The target was the copper homeostasis protein CutC from Paenibacillus.

Target sequence: MILEVIATCAEDAVVAEAHGADRLELVTAVTEGGLTPGIGLVRQVVKSVNIPVHVMVRPHSRSFLYSEADIRTMEEEARAIEDAGAAGIVFGALTADRRIDEAALARILAASGGMNVTFHRAFDELASLPQGLHTLLRRTPG

Starting minibinder sequence: MMTLKELKKFAKELGKELDLDDDSVMSVPKDDGNDKYSHAYVYPEIKNEDGKKIRVESFDVDLEDQ

Backbone model:
Amino acid sequence: MILEVIATCAEDAVVAEAHGADRLELVTAVTEGGLTPGIGLVRQVVKSVNIPVHVMVRPHSRSFLYSEADIRTMEEEARAIEDAGAAGIVFGALTADRRIDEAALARILAASGGMNVTFHRAFDELASLPQGLHTLLRRTPG
Amino acid sequence: MMTLKELKKFAKELGKELDLDDDSVMSVPKDDGNDKYSHAYVYPEIKNEDGKKIRVESFDVDLEDQ
């Protein structure tokens, strides 16, 4: 099992690496459950550590139901995060009936380029975990 | 509460005890700004009978009692 540390600043990221973290998850707004950090922080952290940096892509905490404008924001964030040299992103999107939003998933996967993509704890809210897993396996061939 | 050094050992032992795939993740948020952690999220993966990795439902671990 790998040890991932959730970090919100570069100082904590460096300390986590020095103390043996295998990976970072970079977020802001921890009181909201973690939102997309600013690109300046992403760039600083990626330059400050040698372990993989995964970055949250989550524009708001109101729900996992995203508007078209939300998805366009997430696409732009994913592209900027890859350009910054992050190793991956963390994201999740659901439909109102608690299924994976496959259209959003396809768009975010396309925007992520060569990065790893993790579907976060929104997975645990699915109406059918076996069907959700099947959906993710078809779209993420890893 | 646990340090990262203690957590790294704990994550290895837990993954072995539960027979989790090496790519399974223990994810920890900081409680205060030092290297002390009271809570962890575990994202377990296992291999099925066909050798395919399956993500199972995540669970929480309270580290204050460790």

All structures and outcomes described here were predicted computationally, and none was tested by experiment.

## Variant 1: position 22

Mutating D to F at position 22 made the binder less likely to bind, by the model. Both loop residues only grazed target M1 and I2, so the local contacts did not explain the decline. The starting design was retained.

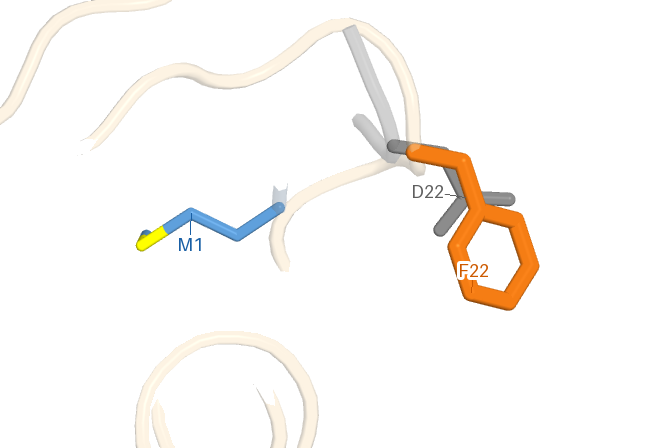
D to F at position 22 near target M1, with the old side chain gray, the new one orange and the target blue. Only one of the repeated predictions is pictured each time, with dashes for its possible hydrogen bonds; the text goes by what most predictions agree on, which may be fewer bonds.

## Variant 2: position 29

With P to M at position 29, the model judged binding more likely, and this became the best design so far. The loop proline had rested against target I6. Methionine kept that contact and also reached target V30, suggesting that its longer, flexible side chain covered more hydrophobic surface.

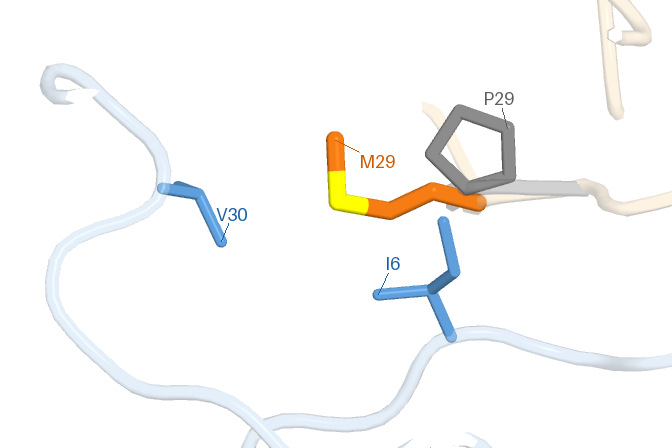
P to M at position 29, with target I6 and V30.

## Variant 3: positions 43 and 57

Y to I at position 43 and E to K at position 57 left the predicted likelihood of binding about the same, and neither was kept. Binder I43 lost the tyrosine's contact with target R121, while K57 lay against target D124, which the glutamate had only brushed. These changes may have offset each other.

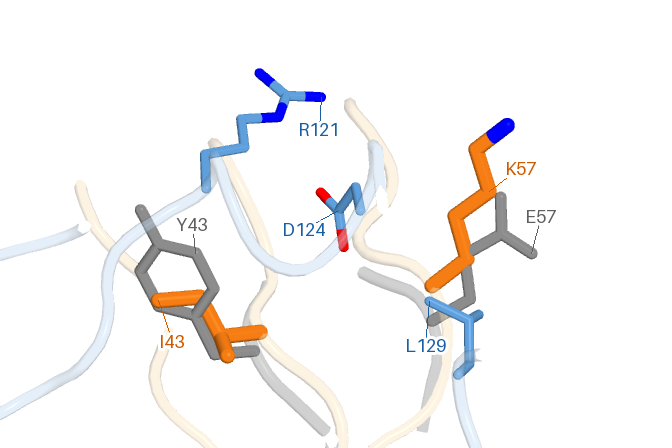
Y to I at position 43 and E to K at position 57, with target R121, D124 and L129.

## Variant 4: positions 24 and 55

Combining S to A at position 24 with R to E at position 55 lowered the modelled chance of binding. Binder A24 added contact with target M1. R55 had hydrogen-bonded to the backbone of target F119 and H120; in a shifted pose, E55 paired its backbone with target V117 and F119 and formed a salt bridge to target R23. Losses elsewhere, at target R121, D124 and L133, may have outweighed these gains.

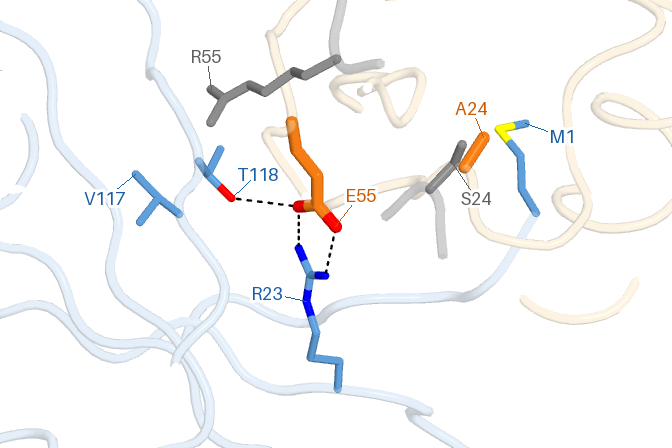
S to A at position 24 and R to E at position 55, with target M1, R23, V117 and T118 and the old binder overlaid on the new pose.

## Variant 5: position 55

R to Y at position 55 made binding about as likely as before, by the model, and was not adopted. Tyrosine lay against target R23, N116 and T118, and its backbone paired with target V117 and F119. The pose shifted and binder Y41 lost its hydrogen bonds to target R121 and D124, perhaps cancelling the benefit.

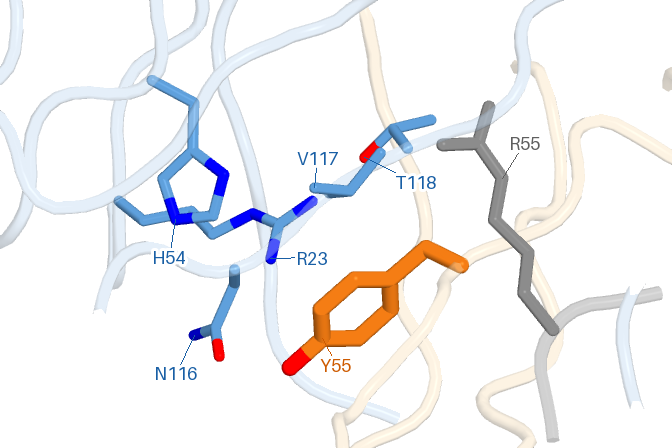
R to Y at position 55, with target R23, N116, V117 and T118 and the old binder overlaid on the new pose.

## Variant 6: position 20

The model rated L to S at position 20 far less likely to bind than the best design so far. Either residue had only marginal contact with target M1, but the pose moved and binder K8 lost its hold on target G20. Leucine may have supported the binder's own structure.

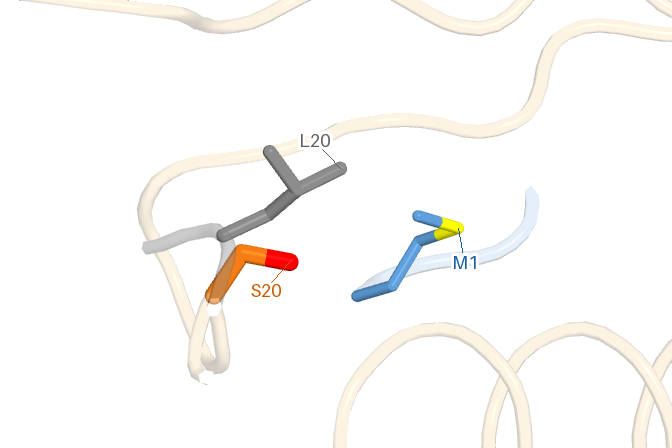
L to S at position 20, with target M1 and the old binder overlaid on the new pose.

## Variant 7: positions 41, 55 and 57

Together, Y to F at position 41, R to Y at position 55 and E to F at position 57 raised the predicted likelihood of binding, and all were carried forward. In a shifted pose, binder F41 gave up the tyrosine's hydrogen bonds, while Y55 repeated its contacts from variant 5. Where E57 had hardly reached the target, F57 lay against target H120, R121 and D124 and made a backbone hydrogen bond to target F119. Binder A11 and L20 also settled against target M1.

Since Y55 alone had been neutral, the gain probably required at least one of the phenylalanines, though their contributions were not separated.

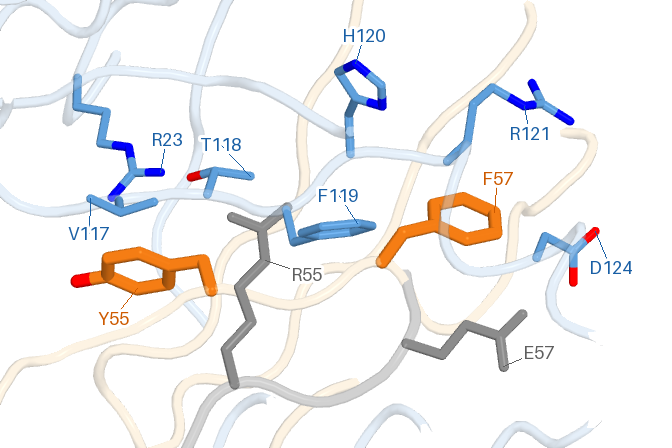
R to Y at position 55 and E to F at position 57, with target R23, V117 to R121 and D124 and the old binder overlaid on the new pose.

## Variant 8: position 25

Binding became far less likely, by the model, after V to N at position 25. Valine had contacted target I2, E4 and R23; asparagine lost the E4 contact while hydrogen-bonding to R23. Valine favors β-strands, and its removal plausibly unsettled the binder strand that paired with the target.

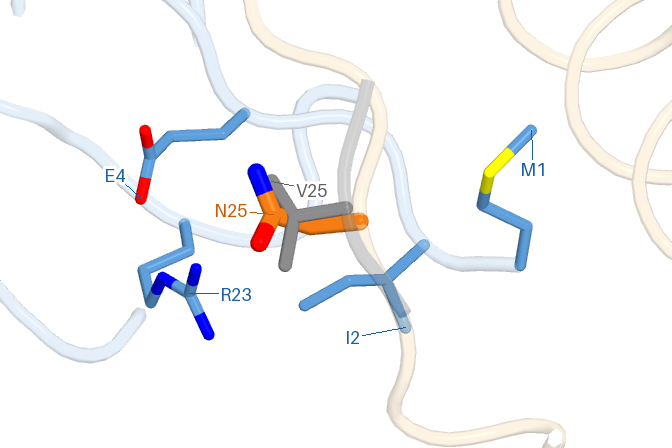
V to N at position 25, with target I2, E4 and R23.

## Variant 9: positions 25 and 57

V to H at position 25 with F to L at position 57 sharply reduced the modelled chance of binding. Histidine kept valine's partners and added a hydrogen bond to target R23. Leucine touched only target F123, losing the phenylalanine's contacts with target F119 to R121 and D124. Either mutation could have been responsible.

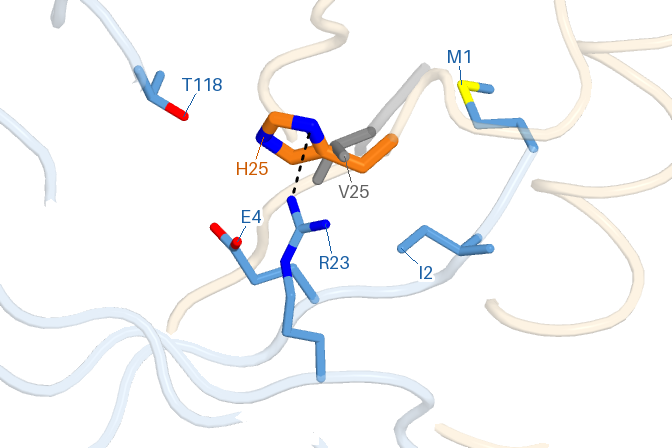
V to H at position 25, with target I2, E4 and R23.

## Variant 10: positions 12 and 22

The variant carrying K to G at position 12 and D to P at position 22 was predicted to be far less likely to bind. Both sites remained peripheral, yet binder A11 lost contact with target M1. Glycine may have destabilized the helix, or proline may have constrained the loop.

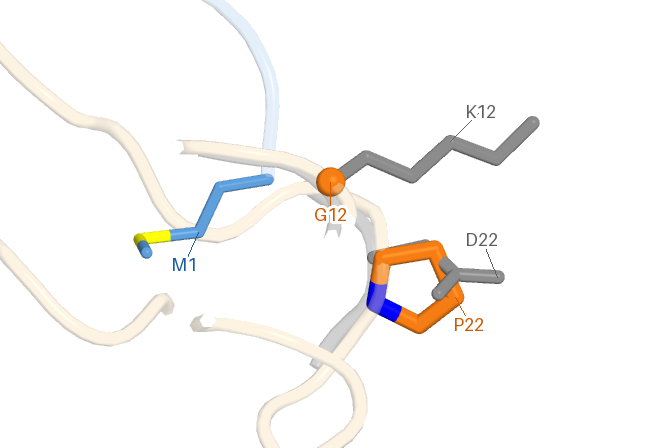
K to G at position 12 and D to P at position 22, with target M1.

## Variant 11: positions 4, 11 and 50

L to A at position 4, A to L at position 11 and D to N at position 50 made binding far less likely in the model, which could not place the binder reliably. Previously, binder L4 had nestled among target L3, V5, A16 and H19, A11 had sat against target M1, and D50 had formed a salt bridge with target R139. Lost hydrophobic bulk, crowding and lost charge were all possible causes.

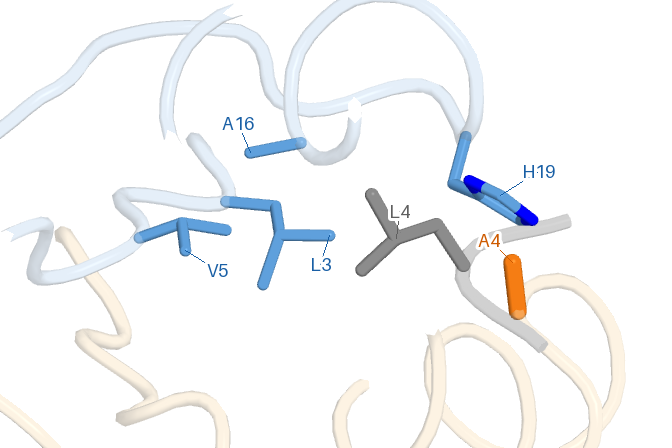
L to A at position 4, with target L3, V5, A16 and H19.

## Variant 12: positions 20, 43 and 46

The predicted chance of binding fell steeply with L to I at position 20, Y to R at position 43 and I to K at position 46. Binder R43 exchanged contact with target T118 for salt bridges to target E4 and E25, but approached the like-charged target R23. Binder K46 lost contact with target L133, and binder I20 only skimmed target M1. The new salt bridges apparently could not compensate.

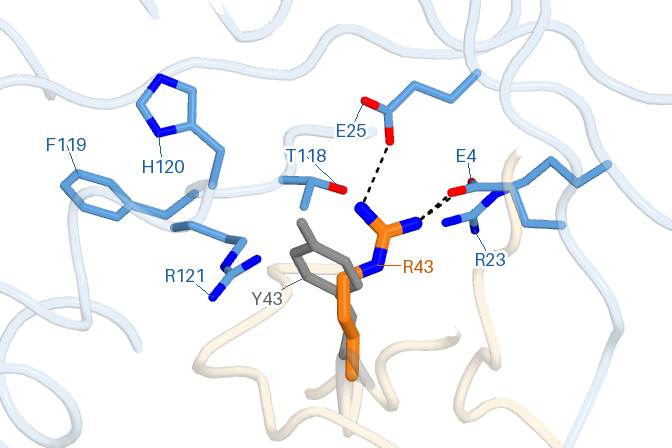
Y to R at position 43, with target E4, R23, E25 and T118.

## Variant 13: position 41

By the model, F to D at position 41 left the design far less likely to bind. Aspartate formed a salt bridge with target R121, which phenylalanine had touched lightly, but binder L4 and A11 lost contact with target L3 and M1, respectively. Aspartate may have suited this binder strand poorly.

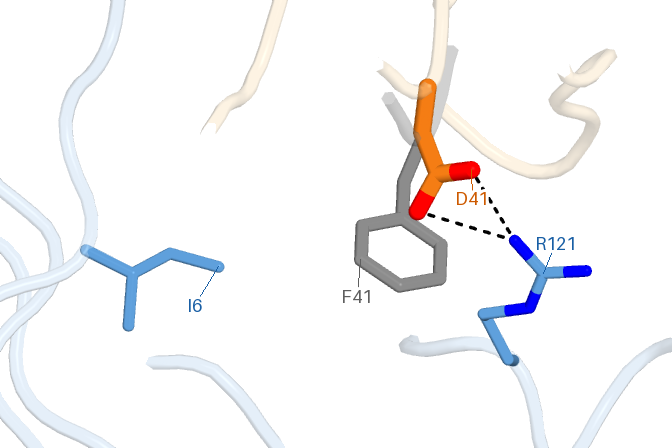
F to D at position 41, with target I6 and R121.

## Variant 14: position 20

On its own, L to I at position 20 made binding much less likely in the prediction. Isoleucine still met target M1, although binder S24 lost its packing against that residue. The contacts did not readily explain so large an effect; leucine's particular shape seemed to matter.

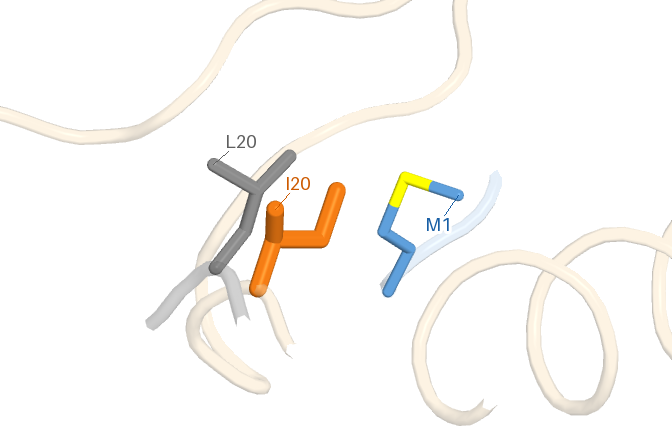
L to I at position 20, with target M1.

## Variant 15: positions 59 and 60

F to K at position 59 and D to S at position 60 gave a design more likely to bind, by the model, and both were kept. Position 59 had no stable target contact before or after, and serine lost the aspartate's faint contact with target R121. The interface offered no explanation for the gain.

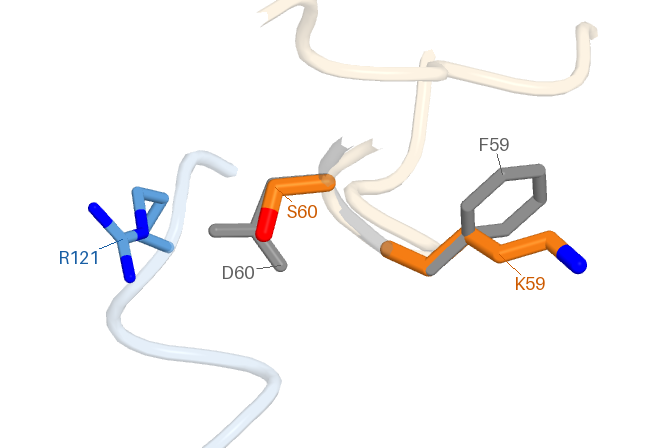
F to K at position 59 and D to S at position 60, with target R121.

## Variant 16: positions 23 and 49

With D to E at position 23 and E to R at position 49, the model found binding far less likely. Position 23 stayed at the fringe of target I2. Binder E49 had engaged target L137, R138 and R139, whereas R49 touched only the last and lost the hydrogen bonds. Repulsion from the target's arginines was a plausible but unisolated cause.

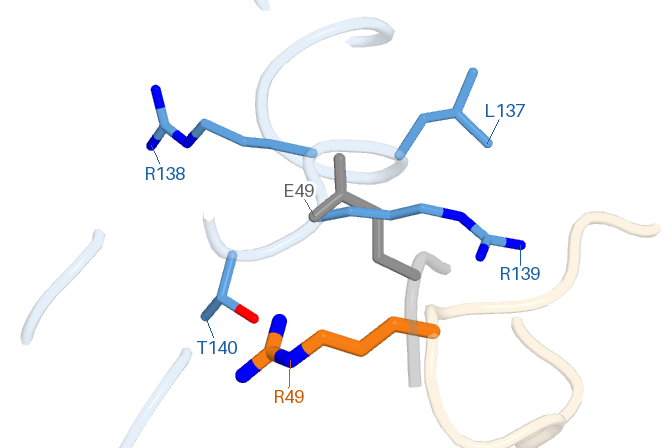
E to R at position 49, with target L137 to T140.

## The resulting design

Variant 15 was the best design overall and was predicted to be far more likely to bind than the start. It carried the new residues M29, F41, Y55, F57, K59 and S60.

Final sequence: MMTLKELKKFAKELGKELDLDDDSVMSVMKDDGNDKYSHAFVYPEIKNEDGKKIYVFSKSVDLEDQ

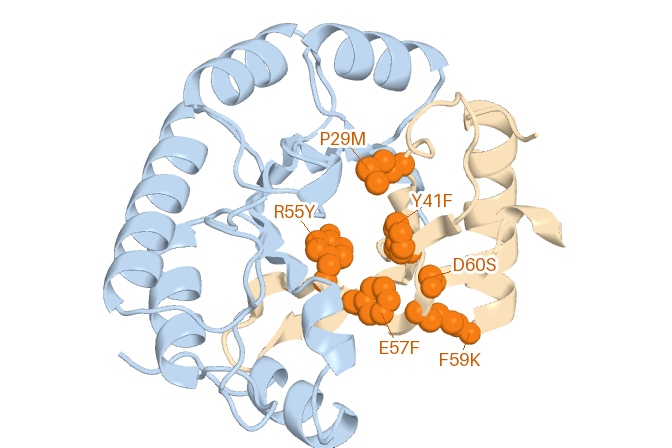
The final complex, with the target pale blue, the binder pale orange and the side chains that differ from the start as orange spheres.

The predictions favored backbone pairing with two target strands. Binder S24, M26 and V28 paired along target I2 to I6, with strand-forming valine preferred at position 25 and flexible, hydrophobic methionine at 29. Aromatic Y55 and F57, adopted together with F41, paired with target V117 and F119. Nonpolar binder residues, including L4, A11 and L20, covered target M1, L3 and V5, while binder I46 met target L133 and L137. Acidic residues at binder positions 49 and 50 complemented target R138 and R139.

The predictions disfavored serine or isoleucine at binder position 20, phenylalanine at 22, asparagine at 25 and aspartate at 41. Combined mutations also argued, less directly, against shrinking L4 or F57 and against positive charge at 46 or 49. They gave no support to trading the existing nonpolar contacts for an extra salt bridge or hydrogen bond.